# Mutating a nanobody against a gluconate 2-dehydrogenase subunit

The target is a gluconate 2-dehydrogenase subunit 3 family protein from Chloroflexota: MNALLTDTQRVLLKQLLDHIIPKEGEMPAAGEIASSYVEGAAEMSSVTARVVLDMMVVADAMAGSCYGKPFSDIADSSKEPLLKIIQEQYPRMFGEFVTLAYNGYYTDESVVRLLGPDAGIPQPKGFLVASFNPAIVSNVRKLGQRYRATRGPD

The starting binder is a 122-residue nanobody: QVQLVESGGGSVQAGGSLRLSCAASGSNFSRSLMGWYRQAPGKQRELVAAISPGGGTLYADFVKGRFTISRDNAKNTVYLQMNSLKPEDTAVYYCKASELVSSLGFIFEYYWGQGTQVTVSS

Predicted starting complex, target first:
Amino acid sequence: MNALLTDTQRVLLKQLLDHIIPKEGEMPAAGEIASSYVEGAAEMSSVTARVVLDMMVVADAMAGSCYGKPFSDIADSSKEPLLKIIQEQYPRMFGEFVTLAYNGYYTDESVVRLLGPDAGIPQPKGFLVASFNPAIVSNVRKLGQRYRATRGPD
Amino acid sequence: QVQLVESGGGSVQAGGSLRLSCAASGSNFSRSLMGWYRQAPGKQRELVAAISPGGGTLYADFVKGRFTISRDNAKNTVYLQMNSLKPEDTAVYYCKASELVSSLGFIFEYYWGQGTQVTVSS
């Protein structure tokens, strides 16, 4: 069995997701919600795998450059500011990761239930998706079931 | 040749304020990630604050809202406003410029200033 992510990488993934889509009111943070979707999508697509792995490399490279530590070890208060700098410096890669996060998040049954039939799609503070497709949420609601692209070096 | 020149260091009583400046020449300042680092005797150099070309900021946890980093791209200068200074802030303060080498994506070219002494008396 050739798992894409190590246990350390899974911890990183959950931290990234939690800071991209943080807890807000009744809406849960994304780590627990979307991590299985993200990993699963990466296992099914080399393009998606590249996005996920590059994001992890960049996160650790930037944390190492600034703090001398891996991303997981920097203070929680530093994580979102660092991610904003990553977004500035690697906009395409960051955007692709965020899109993936949102796709996972807004297809989760528990999230969908919280949104209700008339709710717009909320965007967490701090990280915006340039071209989120709201039809994803609508389709999930209609079905009534859960389902589940530098700086890679360029 | 990139050169970074720090100023504004000196001695101050605890609770006091200083403003550090770092003037850059020979670099593309507007595209650089600018930072302040400090090194106390017997300690490793550590991040104080950094500011991205776009104005995004990082602060070390020990700053706790006491310091503010800012940049003036027209003057090629980065500032550190240091308020509520404590004896444990005593260190040499270094300016750092980091420039991403675009061909590889993860390679940074780093330039350091000479440092400016900050001394905070109790």
């Amino acid at each position: 069995m050739n798992a894409l992510l190590t246990d350390t990488q899974r911890v990183l993934l959950k931290q990234l997701l939690d800071h991209i889509i943080p807890k807000e009111g009744e809406m849960p943070a994304a780590g627990e919600i979307a991590s299985s979707y993200v990993e699963g999508a990466a296992e099914m697509s080399s393009v998606t795998a590249r996005v996920v792995l590059d994001m992890m490399v960049v996160a650790d490279a930037m944390a190492g450059s600034c703090y001398g530590k891996p991303f997981s070890d920097i203070a929680d208060s530093s994580k979102e500011p660092l991610l904003k700098i990553i977004q500035e410096q690697y906009p395409r890669m960051f955007g692709e990761f965020v899109t993936l996060a949102y796709n996972g998040y807004y297809t989760d049954e528990s999230v969908v239930r919280l949104l209700g039939p008339d709710a717009g799609i909320p965007q967490p503070k701090g990280f915006l998706v340039a071209s989120f497709n709201p039809a994803i949420v609508s389709n999930v609601r209609k079905l009534g079931q859960r389902y589940r692209a530098t700086r890679g070096p360029d | 040749q990139v050169q970074l020149v720090e100023s504004g260091g000196g001695s101050v009583q605890a609770g006091g304020s200083l403003r550090l400046s770092c003037a850059a020449s020979g670099s593309n300042f507007s595209r650089s990630l600018m930072g302040w680092y400090r090194q106390a005797p017997g300690k490793q150099r550590e991040l104080v604050a950094a500011i991205s070309p776009g104005g995004g900021t990082l602060y070390a946890d020990f700053v706790k809202g006491r310091f503010t980093i800012s940049r003036d791209n027209a003057k090629n200068t980065v500032y550190l406003q240091m308020n509520s200074l404590k004896p444990e802030d005593t260190a040499v303060y270094y300016c750092k410029a980091s420039e991403l080498v675009s061909s590889l994506g993860f390679i940074f070219e780093y330039y350091w200033g000479q440092g400016t002494q900050v001394t905070v008396s109790s």

The site is mostly helical, with hydrophobic target residues such as V58, M62, C66 and I85 alongside polar S65, S77 and E88. The nanobody meets it with CDR2, CDR3 and part of its framework. Numbering is sequential along each chain rather than following an antibody scheme.

All structures and binding effects here are computed predictions, not experimental findings. Each mutant is built from and compared with the parent sequence, meaning the best design so far.

## 1. L58Y

With L58Y in place, the target is predicted to be engaged far worse than by the parent sequence. In CDR2, L58 rests against the target's C66, P81, L82 and I85. The mutant cannot be placed reliably on the target, which suggests that this hydrophobic patch cannot accommodate a larger ring with a polar tip.

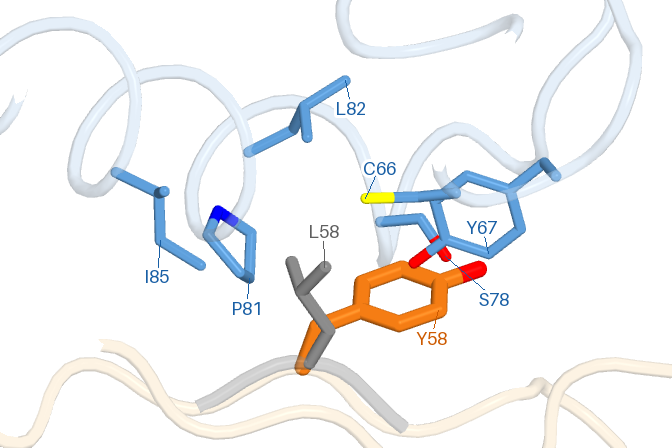
L58Y laid onto the parent's pose, with the old side chain gray, the new one orange, and target residues including C66, P81, L82 and I85 blue. Dashes in these pictures mark polar contacts in a single prediction; the discussion ignores those that don't recur across predictions.

## 2. L58R and Y110K

Compared with the parent sequence, the binder carrying L58R and Y110K shows a large loss of predicted affinity. The mutations replace the hydrophobic L58 and a CDR3 tyrosine that hydrogen-bonds to target S65, and no convincing bound arrangement emerges. Burying a charge at position 58 is a plausible cost, although the two effects cannot be separated.

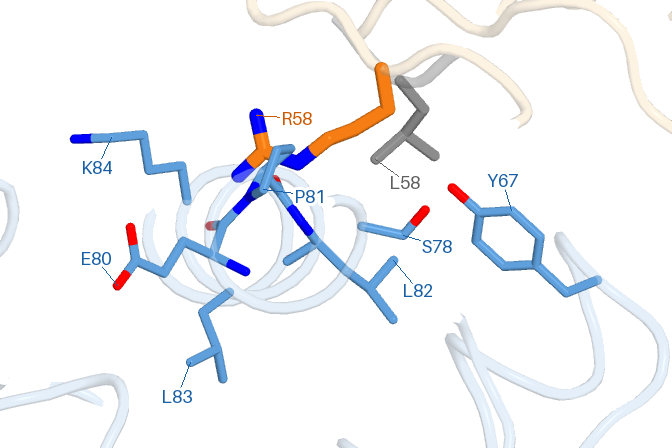
L58R laid onto the parent's pose, near target Y67, P81 and L82.

## 3. F106Y

The binder is altered by F106Y, and its modelled grip tightens. In CDR3, F106 lies against target V57, V58 and Y90, while the tyrosine keeps only V57. Elsewhere, framework Y37 gains a contact with target C66. A hydroxyl may suit a partly exposed ring, but the contacts do not clearly explain the gain. F106Y is carried forward.

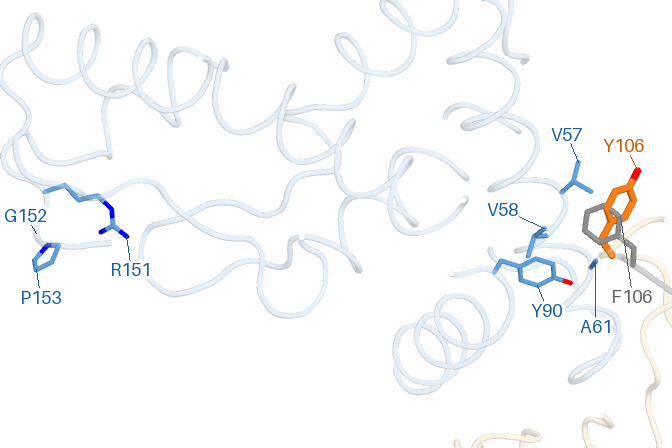
F106Y with nearby target residues, including V57, V58 and Y90.

## 4. N28T and G56S

The N28T and G56S mutant is expected to bind about as well as the parent sequence. Position 28 in CDR1 makes no lasting target contact with either side chain. In CDR2, G56 only grazes target I85 and E88, and serine adds a hydrogen bond to E88. That bond may do little more than replace one with water. Neither mutation is kept.

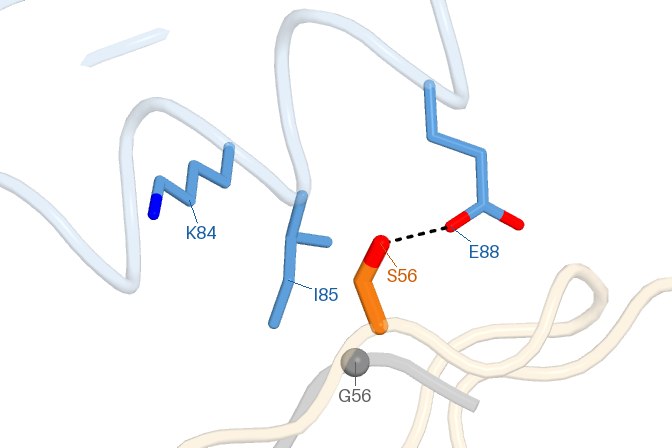
G56S beside target K84, I85 and E88.

## 5. L33F and L58Q

The computed effect of L33F with L58Q on binding is strongly negative. In the parent, CDR1's L33 brushes target M62, S65 and C66, while L58 nestles among target C66, Y67, P81, L82 and I85. The mutant has no dependable pose. Polar glutamine probably suits that patch poorly, but the extra bulk at position 33 could also be responsible.

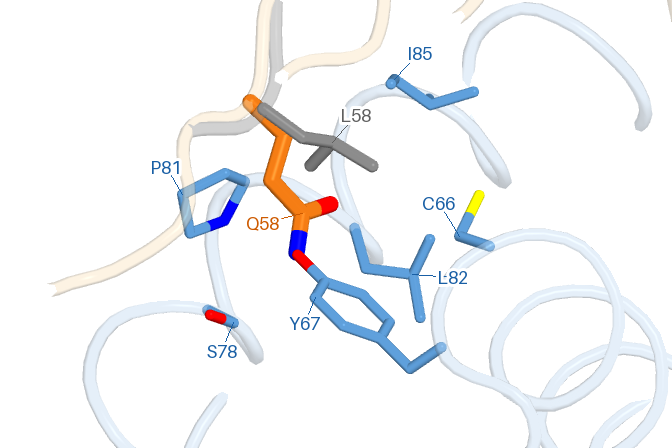
L58Q laid onto the parent's pose, among target C66, Y67, P81, L82 and I85.

## 6. G105P

G105P makes the nanobody bind worse in the prediction. The backbone of G105 in CDR3 hydrogen-bonds to target Y90, whereas proline finds no stable contact. Proline lacks an amide hydrogen and restricts the backbone, either of which could disturb this loop.

Binder L58 also loses target Y67. New contacts from binder P53, K96 and Y106 to target Q89, S65 and D54, respectively, apparently fail to compensate, and glycine stays.

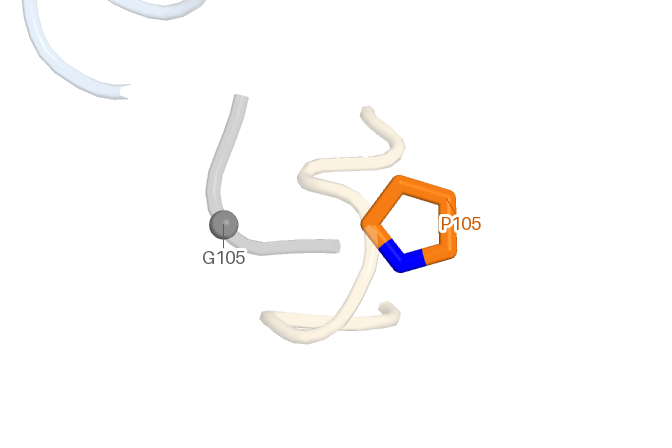
G105P, with the parent laid onto the mutant's pose.

## 7. S98L and L100F

With S98L and L100F in place, the target is engaged better than by the parent sequence, as modelled. In CDR3, L100 only skims target Y90, but phenylalanine presses against M62, Q89 and Y90. Position 98 trades its hydrogen bond to target S65 for a faint contact.

The pose shifts: binder K96 now bonds to S65, Y110 comes off that serine, and I107 reaches target Y147. The broader aromatic surface at position 100 is an appealing explanation, though neither mutation is tested alone. Both join the parent sequence.

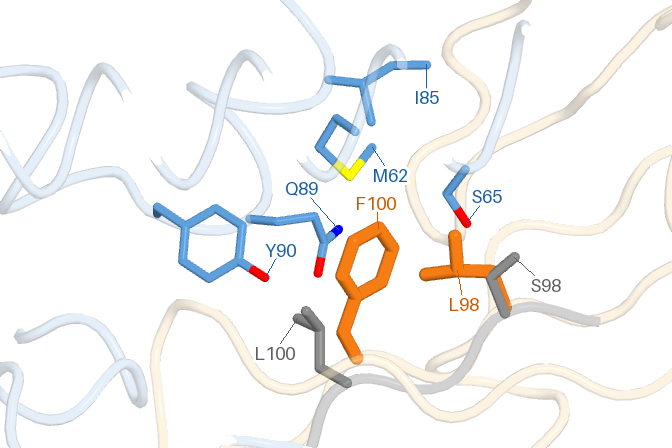
L100F and S98L near target M62, S65, Q89 and Y90, with the parent laid onto the new pose.

## 8. Y110E

Relative to the parent sequence, the binder carrying Y110E gains predicted affinity. By now Y110 lies along target A149, T150 and R151, hydrogen-bonding to the T150 backbone. Glutamate instead bonds to target S65, and the pose moves again.

Binder L98 settles against target M62 and S65, and Y106 against target Y90, while I107 leaves target Y147. A carboxylate is a good acceptor for a serine hydroxyl, and it may help seat CDR3 on the helical site. Y110E is kept.

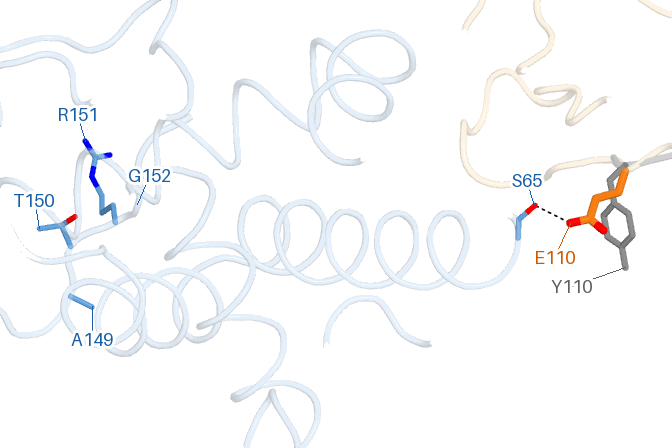
Y110E with target S65, A149, T150 and R151.

## 9. G54K and I107G

The binder takes on G54K and I107G, and its predicted grip is tightened. In CDR2, K54 retains glycine's backbone hydrogen bond to target E88 and also leans against that residue, where a positive charge should be welcome. In CDR3, I107 has no persistent contact, and glycine just brushes target Y90.

Binder Y106 gains target M93, although P53 loses target Q89 and L98 eases off target M62 and S65. Charge pairing, a freer loop or both could account for the gain. Both mutations are carried forward.

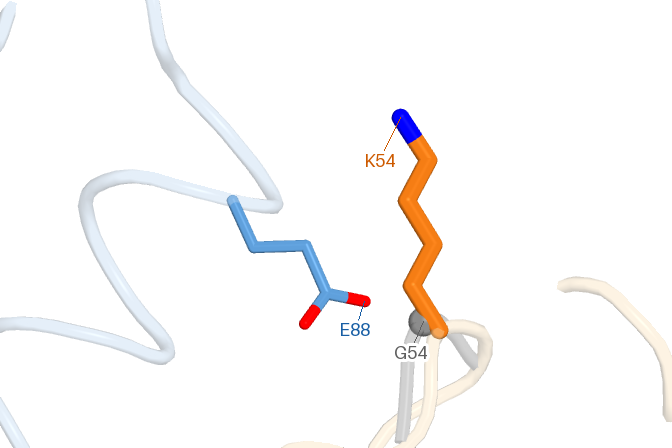
G54K beside target E88, with the parent laid onto the new pose.

## 10. F108L

The F108L mutant and the parent sequence are predicted to bind about equally. In CDR3, F108 covers target A61, M62 and S65, and leucine keeps the first two. Binder L98 picks up S65 as K96 loses its bond there, and P53 regains target Q89. A smaller hydrophobic side chain seems sufficient, but it offers no advantage, so F108 stays.

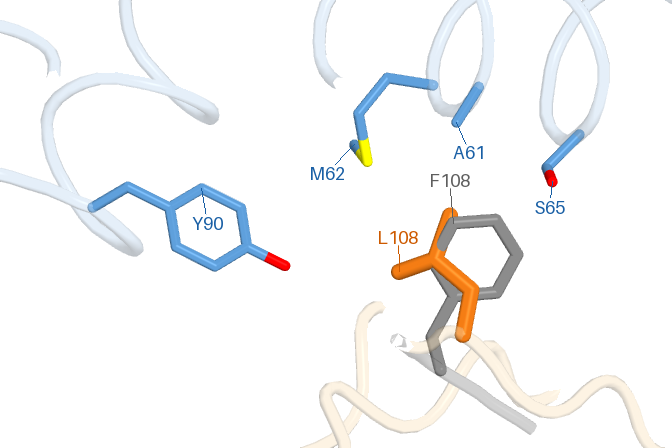
F108L with target A61, M62, S65 and Y90.

## 11. L33F

The modelled effect of L33F alone is strongly negative. Binder L33 now contacts target I85, and phenylalanine extends to M62 and C66 as well. Binder F100 also gains target Y90. However, binder S52 loses I85 and L58 loses C66, so the ring may be wedging CDR2 away from its patch. The parent keeps leucine.

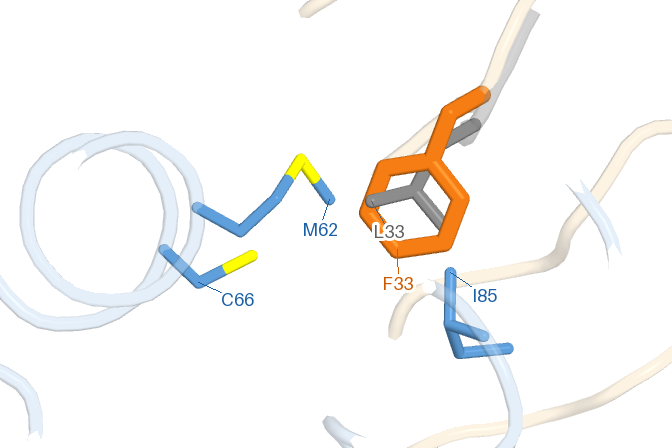
L33F with target M62, C66 and I85.

## 12. S52Q and F108W

Together, S52Q and F108W make predicted binding far worse. In CDR2, the small S52 fits against target I85 and hydrogen-bonds to E88, while binder F108 covers target A61, M62 and S65. Both replacements are bigger, and the resulting complex is too uncertain to interpret. Crowding at either position could be the cause.

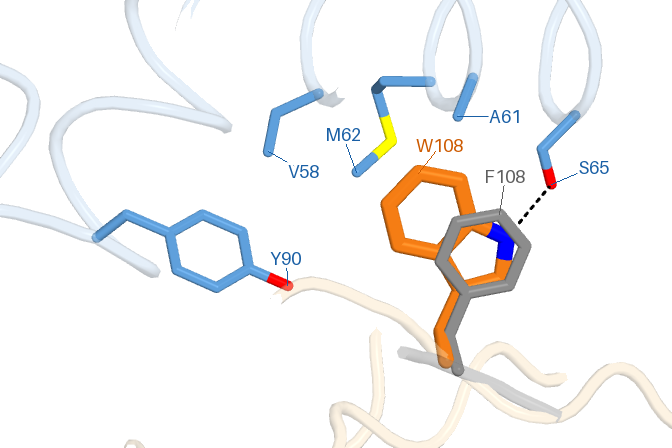
F108W with target residues including A61, M62 and S65.

## 13. G56L

With G56L in place, the target is expected to be engaged about as well as by the parent sequence. Leucine turns glycine's glancing approach to target I85 and E88 into fuller contact with both, plus K84. As with serine, added contact brings no clear benefit, suggesting a tolerant position at the rim. Glycine is retained.

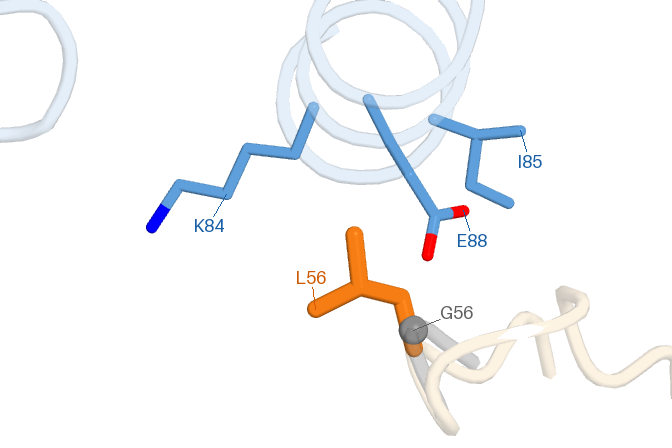
G56L beside target K84, I85 and E88.

## 14. L98D and Y106F

Compared with the parent sequence, the binder carrying L98D and Y106F loses computed affinity. Binder F106 keeps the ring contacts with target D54, V58, Y90 and M93 but lacks tyrosine's hydrogen bond to D54. Where binder L98 lightly touches target M62 and S65, aspartate bonds to S65, and E110 loses its own bond there. The missing hydroxyl or competition between the two acids might explain the loss. Both mutations are dropped.

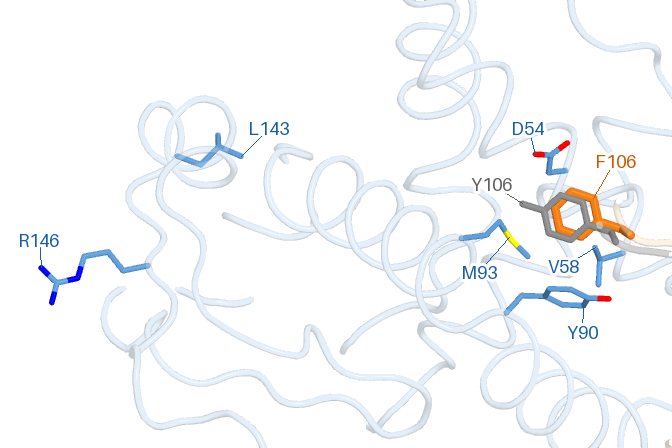
Y106F with target residues including D54, V58, Y90 and M93.

## 15. L33V and G105Y

The binder is altered by L33V and G105Y, and its modelled grip loosens. Binder L33 sits firmly on target I85, whereas the shorter valine hardly reaches I85 and Q89. Binder G105 skims target Y90 and R146, but tyrosine finds no consistent partner. Although binder F100 gains target Y90, poorer packing at position 33 or lost flexibility at 105 may outweigh it. Neither mutation is kept.

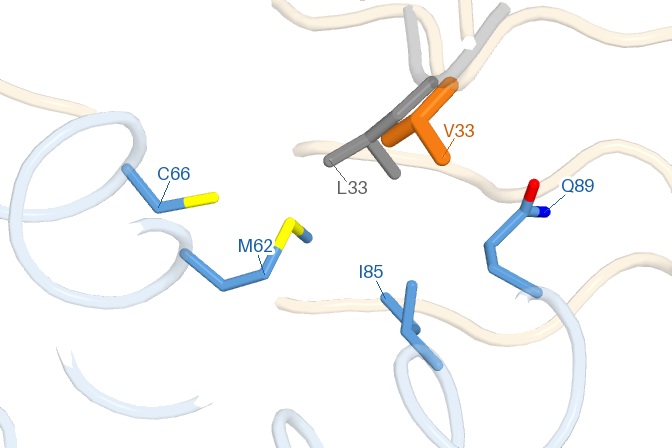
L33V with target M62, C66, I85 and Q89.

## What this target wants

The best design is mutant 9, which carries G54K, S98L, L100F, F106Y, I107G and Y110E. Its interface is modelled with confidence, and it is predicted to bind far better than the starting nanobody.

Its sequence is: QVQLVESGGGSVQAGGSLRLSCAASGSNFSRSLMGWYRQAPGKQRELVAAISPKGGTLYADFVKGRFTISRDNAKNTVYLQMNSLKPEDTAVYYCKALEFVSSLGYGFEEYWGQGTQVTVSS

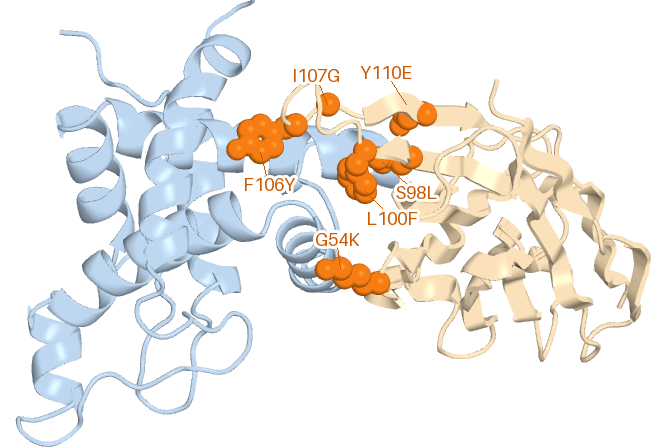
The final complex, with the target pale blue, the binder pale orange, and side chains that differ from the start as orange spheres.

The predictions favor leucine at binder position 58, against target C66, P81, L82 and I85, and another leucine at 33, against I85. Nearby, a small S52 and the backbone of K54 hydrogen-bond to target E88. The framework's Y37, L47 and D61 meet target C66, Y67 and S77, respectively, though no mutant tests them.

In CDR3, the favored design places F100 on target M62 and Q89, and a hydrophobic residue at 108, either phenylalanine or leucine, on target A61 and M62. Binder Y106 offers its ring to target V58, Y90 and M93 and a hydrogen bond to D54. Binder K96 and E110 supply polar partners for target S65.

The predictions argue most directly against tyrosine at 58, phenylalanine at 33 and proline at 105. With less certainty, the double mutants also discourage polar or charged residues at 58, enlarging 52 and 108 together, L98D with Y106F, and L33V with G105Y. Extra contacts at 56 bring no clear gain, so the fit of the central side chains appears to matter more than added contact at the rim.